A surface made of exposed hydrophobic side chains and loop backbone sets an antibody two chemical tasks: to cover the nonpolar groups closely, and to find partners for polar groups that lose their water. The site considered here, on primosomal replication protein N, combined such a loop with a short helix and neighbouring strands. All structures and binding effects described below were computed, not measured.

The target sequence: MNRLELEASVVEMGSLRYTPAGIPAIECTLTHAGSVLEAGTPRQIEFNISAVALGEIVEGVMALGLGQPVRLSGFLARKHRNSRTLVFHITALQEIGRD

The starting antibody Fv: VH: QVQLVQSGAEVKKPGASVKVSCKAFGYTFTSYAIHWVRQAPGQGLEWVGWILPNSGITRYAQKFQGRVTMTRDTSISTAYMELSRLRSDDTAVYYCARQQGVLRGYLGSWGQGTMVTVSS VL: DIQMTQSPSSVSASVGDRVTIACQASQYIFRLLNWYQQRPGKAPQLLIYKASTLASGVPSRFSGSGSGTDFTLTINSLQPEDFATYYCQQGPGEPLTFGGGTKLEIK

Backbone model:
Amino acid sequence: MNRLELEASVVEMGSLRYTPAGIPAIECTLTHAGSVLEAGTPRQIEFNISAVALGEIVEGVMALGLGQPVRLSGFLARKHRNSRTLVFHITALQEIGRD
Amino acid sequence: QVQLVQSGAEVKKPGASVKVSCKAFGYTFTSYAIHWVRQAPGQGLEWVGWILPNSGITRYAQKFQGRVTMTRDTSISTAYMELSRLRSDDTAVYYCARQQGVLRGYLGSWGQGTMVTVSS
Amino acid sequence: DIQMTQSPSSVSASVGDRVTIACQASQYIFRLLNWYQQRPGKAPQLLIYKASTLASGVPSRFSGSGSGTDFTLTINSLQPEDFATYYCQQGPGEPLTFGGGTKLEIK
């Protein structure tokens, strides 16, 4: 199982590109800020992560408002076969409730 | 009701700077990006950039990079745009606009505009 | 940059007429196209987003259509308050870019 859920905001959106197979692709940078319990201790967590979307989800990702938190679902993969850099592959989006 | 109220008209000489303010009412200021858009007299609309009020992160159109600075003061729900080294072709109405919801580039609420005139 | 080409640049029409305004993007933008109305001396107002969705409070005589690169704004049964300048705008690219505008004038 390689499935992650992350509440994050888009802070950088790349340009629309196409793979050699003609599939639309877009890269973006996500920012997360939140609090978690770790070993019974509250911890403030902030980070950026590189993300990519391919195919049908691209329209939804391109429409995301800057700074607006959303729930993203997807998986992690290496940027390249020989890279140590991980990229979050977005496969679904969900609007976070107002509350 | 969402409302954006901008500072008053300004007359400047070439080479000067101008700082326009945009005070937000009726929503959580830190939750939505503020964009700046200008309109020269009799002309169309031109995007200048945006600021994320929560983090202070900004993006500027390449044309303005190096001359524009966008800031905010979250304690008074106010965004600012400063444009330096003014030229006559910077004469325009400058609008602030709030991003609508989760949708990027959807400018749902606009300020009344601030006329900036650059003349000798 | 994504260029937006808007036509016509102006149109004269009478109250009750139907008007169609075209907008073309230089790149594929799915349905991520907005329309704004600007009355003389006023700020622009969001009219339509995502090509065809009316913004809150916008009368049903306004409609939008299109996807990809070609988009249309239609105004059915023009009212006196509809005489304004209309702008299309793409949202997914940076910089955000607007069409040159279409001025709708009373005949």

Numbering runs sequentially along each chain, not by an antibody scheme. In the starting model, light-chain Phe30, Leu32 and Pro92 lay against the target helix around Met62. Heavy-chain Trp50, Leu52, Gln99 and Arg104 gathered around Leu66 in the adjoining target loop. Each variant was compared with the parent sequence, meaning the best design up to that point.

In this binder, light-chain L32M+E94M was predicted to reduce binding. Leu32 had rested on target Glu59, Met62 and Ala63, whereas Glu94 had only grazed target Leu66. A flexible methionine may have fitted the helix less well than leucine, but the variant could not be placed reliably, and neither edit was isolated.

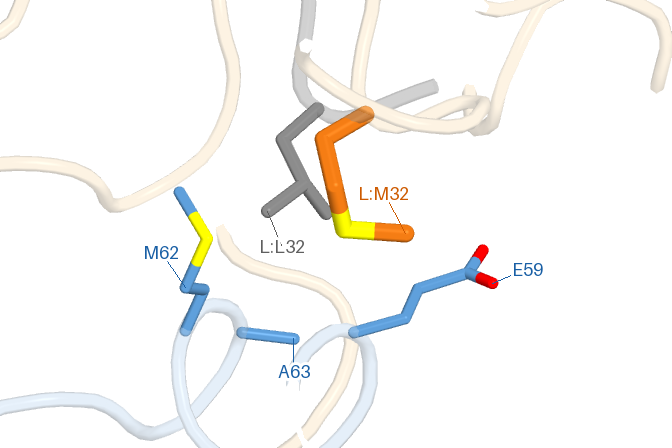
Light-chain L32M is shown with the old side chain in gray, the new one in orange, and target Glu59, Met62 and Ala63 in blue. These views use one predicted model apiece and draw its polar contacts as dashes; the description keeps to bonds found in a majority of the models.

The heavy-chain V102M+R104T change hurt predicted binding. Both original CDR-H3 residues had made backbone-to-backbone hydrogen bonds, Val102 with target Gly65 and Arg104 with target Ala63. Val102 had also touched target Gln68 and Glu95, and Arg104 target Met13 and Leu66. Threonine lacks arginine's long aliphatic stem and may have covered less of this surface, although no dependable model showed the new contacts.

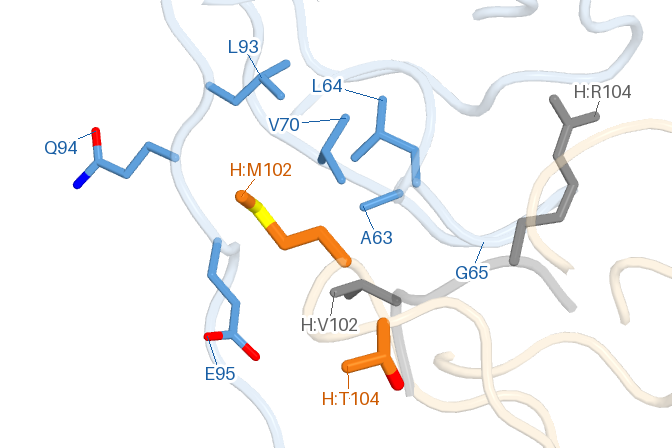
Heavy-chain V102M+R104T appears with target residues including Ala63, Leu64, Gly65 and Glu95.

The variant combining heavy-chain S31N + light-chain R31Y was expected to bind more weakly than the parent sequence. Ser31 had merely brushed target Gly67 and Gln68, and Arg31 target Glu59. With the variant's position uncertain, these marginal contacts did not explain the loss.

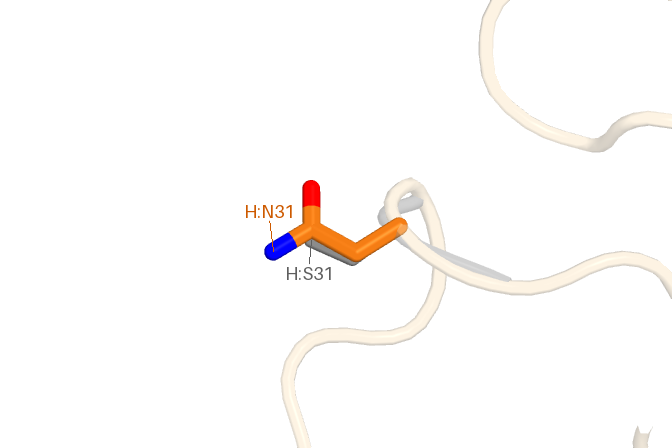
Heavy-chain S31N is overlaid on the parent's pose, with no target residue near enough to draw.

Introduced together, heavy-chain G101A + light-chain F30V were a setback for modelled binding. Gly101 had scarcely reached target Gln68, while the Phe30 ring had spanned target Leu16, Val58, Glu59 and Met62. Valine was plausibly too short to bridge that patch, but the new geometry was unresolved and the glycine edit could also have contributed.

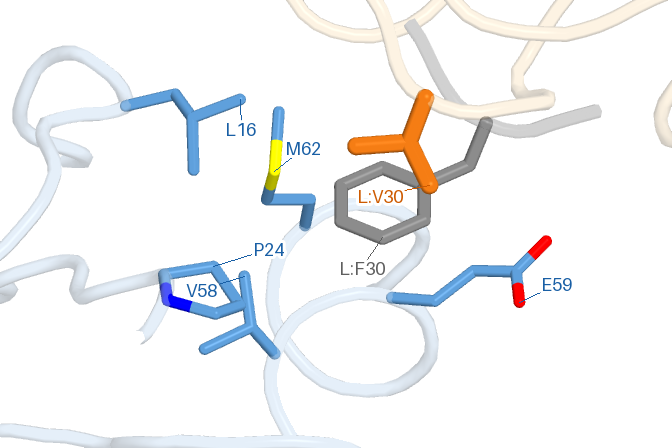
Light-chain F30V is shown beside target Leu16, Pro24, Val58, Glu59 and Met62.

On its own, light-chain L32Y reduced computed binding. Leucine had fitted against target Glu59, Met62 and Ala63, and no trustworthy arrangement emerged for tyrosine. This face of the helix may have suited a compact, branched side chain better than a large ring with a polar tip.

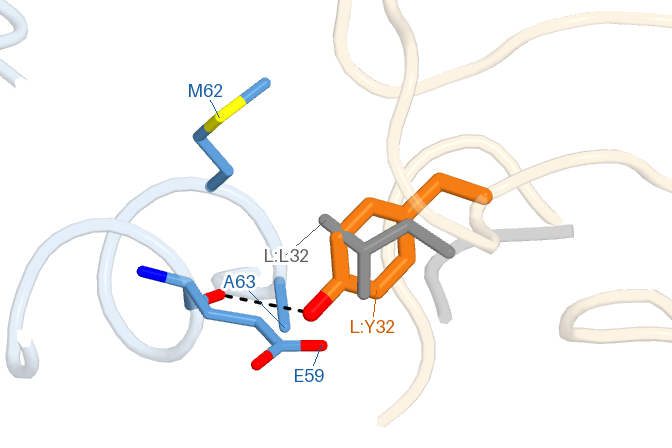
Light-chain L32Y appears with target Glu59, Met62 and Ala63.

The heavy-chain I57T+R59K change helped predicted binding, and both edits entered the parent sequence. In CDR-H2, Ile57 had leaned on target Val11 and Arg59 had skimmed target Glu12. Neither replacement kept a consistent contact, so the contacts did not account for the gain, and neither edit could be credited separately.

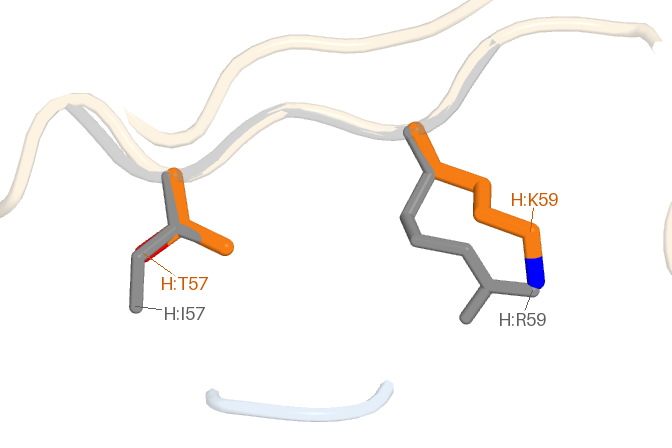
Heavy-chain I57T+R59K is shown with the old binder overlaid on the new pose and no target residue within drawing range.

Compared with this new parent sequence, heavy-chain V102G + light-chain F30G was expected to bind far more weakly. Val102 had lain against target Gln68 and Glu95, and Phe30 against target Leu16, Pro24, Val58, Glu59 and Met62. Glycine removes a side chain and loosens the backbone, so either edit might have been costly. The variant had no reliable placement to distinguish them.

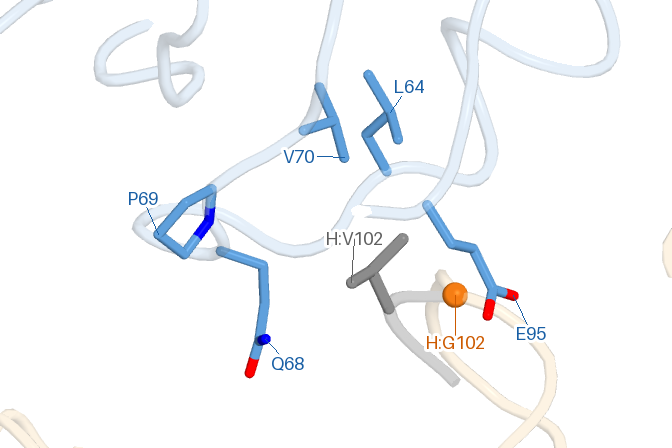
Heavy-chain V102G is overlaid on the parent's pose near target Leu64, Gln68, Pro69, Val70 and Glu95.

Introduced alone, light-chain F30M was a setback for predicted binding. Phenylalanine had covered the patch running from target Leu16 and Pro24 to the helix, while methionine's contacts could not be established. Since both are nonpolar, the result suggested that the ring's breadth and rigidity mattered as well as its hydrophobicity.

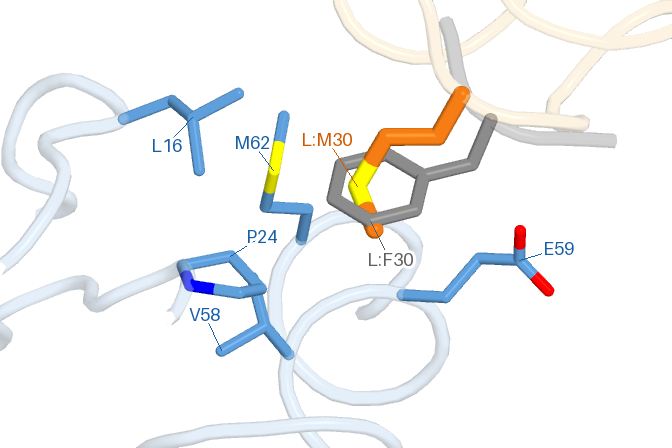
Light-chain F30M is shown among target Leu16, Pro24, Val58, Glu59 and Met62.

By itself, heavy-chain V102G left modelled binding about the same, and it was not kept. Valine's packing against target Gln68 and Glu95 gave way to glancing contacts there and along target Ala63 to Gly65. Heavy-chain Tyr32 also lost a hydrogen bond to target Asp99, and heavy-chain Arg104 its contact with target Gly65. The valine side chain thus appeared dispensable, which pointed to light-chain F30G as the main cause of the earlier large loss.

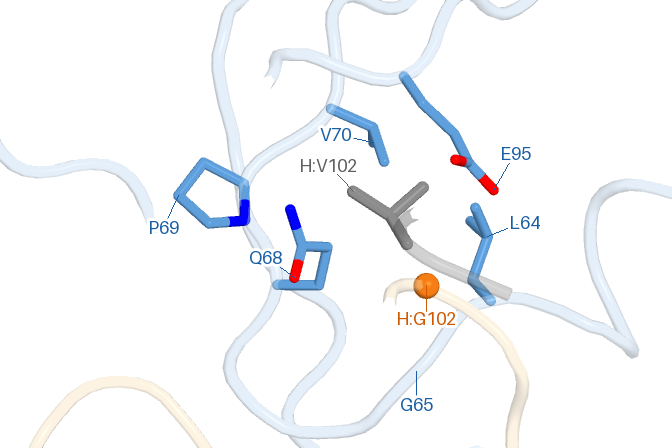
Heavy-chain V102G appears with target residues including Leu64, Gly65, Gln68 and Glu95.

The heavy-chain R98A + light-chain F30H change hurt predicted binding severely. Arg98 had formed a salt bridge with target Asp99, which alanine cannot make, and Phe30 had occupied the largely nonpolar patch by target Val58 and Met62. Histidine's smaller, more polar ring may have suited that patch poorly, but the modelled complex was uncertain and the two effects were confounded.

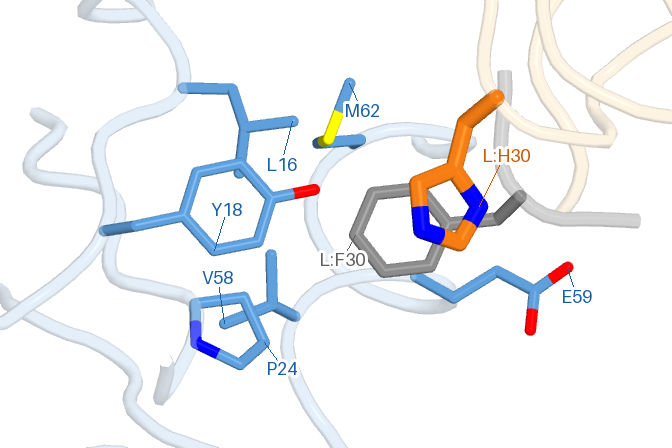
Light-chain F30H is shown with target Leu16, Tyr18, Pro24, Val58, Glu59 and Met62.

The heavy-chain R98S variant was expected to bind more tightly, and it became the parent sequence. Serine made no lasting target contact, so the salt bridge to target Asp99 disappeared, as did the hydrogen bond from heavy-chain Tyr32 to that residue. Meanwhile, heavy-chain Arg104 moved its packing from target Gly65 to Ala63. One inference was that a salt bridge to the very end of the target chain had been worth little, and that CDR-H3 settled better without it.

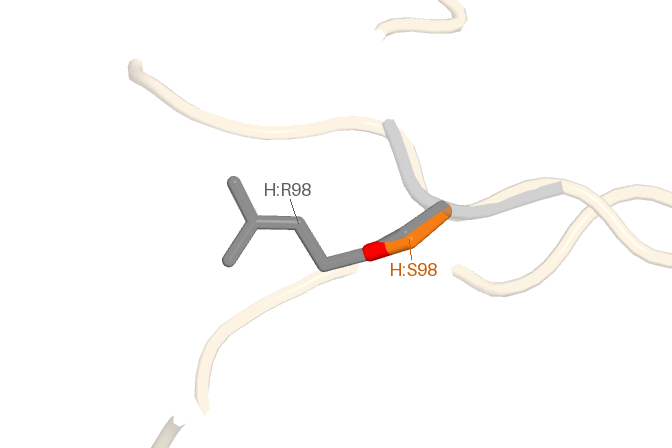
Heavy-chain R98S is shown with the old binder laid onto the new pose and no target residue close enough to include.

Introduced into this binder, heavy-chain K59R+G105R was a setback for computed binding. Neither position had been in steady contact with the target. Arg59 now grazed target Leu66, while Arg105 pressed on target Ala63 and Gly65 and hydrogen-bonded to the backbone of Leu64. The binder shifted: heavy-chain Ser31 and Tyr32 let go of target Gln68, heavy-chain Leu52 and Gln99 engaged it, and Leu52 left target Leu66. The new contacts apparently did not repay those displaced.

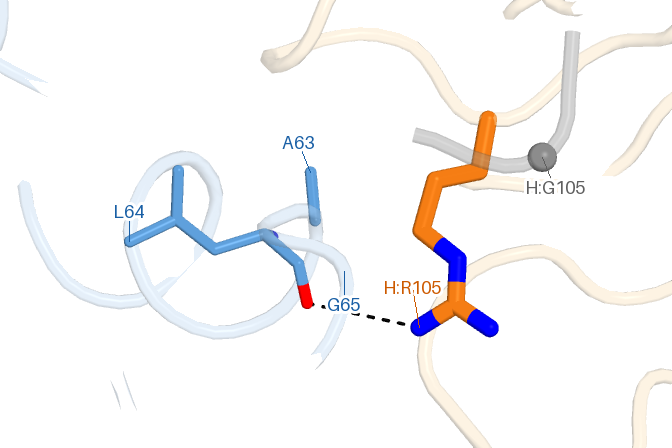
Heavy-chain G105R appears near target Ala63, Leu64 and Gly65, with the old binder overlaid on the new pose.

In this binder, heavy-chain G101V + light-chain F30G greatly reduced predicted binding. Gly101 had sat at the fringe of target Gln68, whereas Phe30 had covered target Leu16, Val58, Glu59 and Met62. No credible arrangement was obtained, and a cost from valine could not be excluded, but both variants carrying F30G had suffered a large loss.

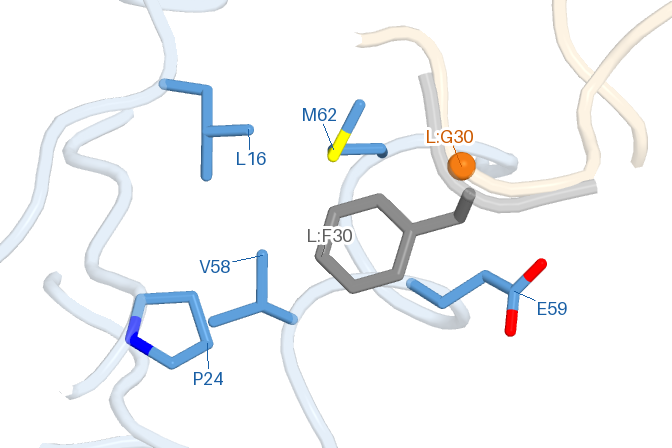
Light-chain F30G is shown facing target Leu16, Pro24, Val58, Glu59 and Met62.

The heavy-chain G105R change, taken alone, hurt modelled binding. Where glycine had made no regular contact, arginine lay along target Ala63 to Leu66 and again bonded to the Leu64 backbone. Heavy-chain Val102 and Leu103 gained contacts too, but their neighbour Arg104 lost its packing on target Met13, Ala63 and Leu66. The added arginine seemed to compete for a surface that was already well served.

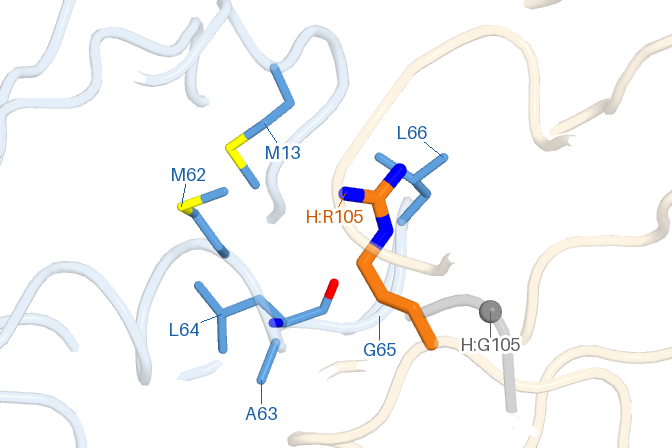
Heavy-chain G105R is shown with target Met13 and the stretch from Met62 to Leu66.

The heavy-chain H35Y + light-chain Y28N variant was expected to bind more tightly than the parent sequence, and both edits were kept. Unlike histidine, Tyr35 reached target Leu66. Asn28 retained the old tyrosine's contact with target Leu16 and added a hydrogen bond to target Tyr18. Heavy-chain Ala33 also closed on Leu66, while heavy-chain Gln99 gained packing on target Gly65 and a bond to the Leu66 backbone. Fuller burial of the leucine and the new polar pairing were both plausible contributors, though neither edit was tested alone.

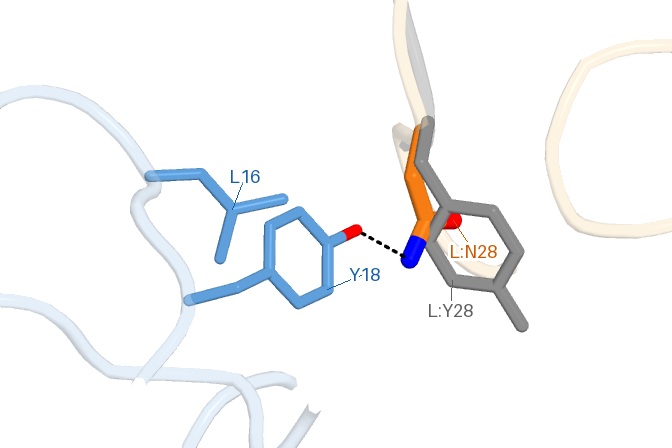
Light-chain Y28N appears beside target Leu16 and Tyr18.

Introduced into that parent sequence, heavy-chain Y35Q+Q99F was a major setback for predicted binding. Tyr35 had covered target Leu66, and Gln99 had touched target Gly65 and bonded to the Leu66 backbone. Neither replacement held on to the target. The binder shifted, heavy-chain Ala33 and Arg104 left Leu66, and Arg104 lost its backbone bond to target Ala63. Ring and amide had in effect traded places, which suggested that their exact positions mattered, although the loss could not be divided between them.

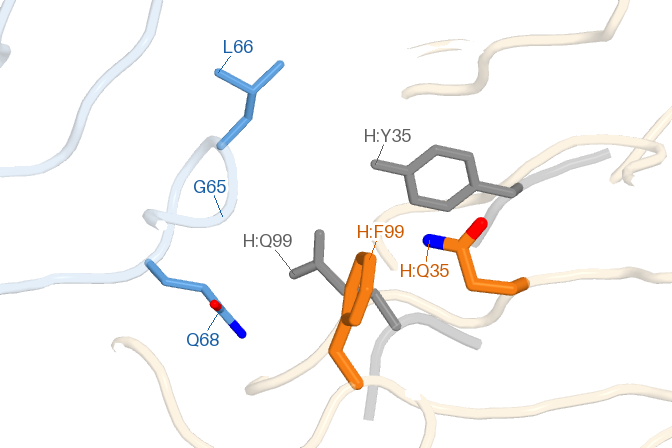
Heavy-chain Y35Q+Q99F is shown with target Gly65, Leu66 and Gln68.

The best design overall carried heavy-chain H35Y+I57T+R59K+R98S and light-chain Y28N. It was predicted to bind far better than the start, with moderate confidence in its modelled interface.

Its sequence: VH: QVQLVQSGAEVKKPGASVKVSCKAFGYTFTSYAIYWVRQAPGQGLEWVGWILPNSGTTKYAQKFQGRVTMTRDTSISTAYMELSRLRSDDTAVYYCASQQGVLRGYLGSWGQGTMVTVSS VL: DIQMTQSPSSVSASVGDRVTIACQASQNIFRLLNWYQQRPGKAPQLLIYKASTLASGVPSRFSGSGSGTDFTLTINSLQPEDFATYYCQQGPGEPLTFGGGTKLEIK

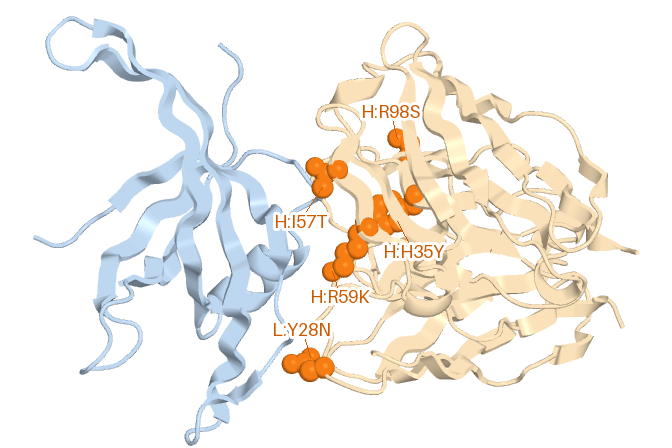
The whole final complex is shown with the target in pale blue, the binder in pale orange, and side chains that differ from the start as orange spheres.

The predictions favored close coverage of two largely nonpolar areas. At the target helix and adjacent Leu16 and Pro24, they preferred a broad, nonpolar ring at light-chain Phe30 and a compact aliphatic side chain at light-chain Leu32, both supported by single edits. Around target Leu66, they favored an enclosure of heavy-chain Ala33, Tyr35, Trp50, Leu52 and the long side chain of Arg104. Polar partners completed the fit: heavy-chain Gln99 and the backbones of Val102 and Arg104 met the target backbone, and light-chain Asn28 met target Tyr18. The side-chain preferences for Tyr35, Gln99, Arg104 and Asn28 rested on paired edits and were less certain.

The predictions also preferred serine to arginine at heavy-chain position 98, and tolerated loss of the side chain at heavy-chain 102. They argued against shrinking or replacing the light-chain Phe30 ring, putting tyrosine at light-chain 32, crowding CDR-H3 with arginine in place of heavy-chain Gly105, and exchanging the ring and amide beside target Leu66.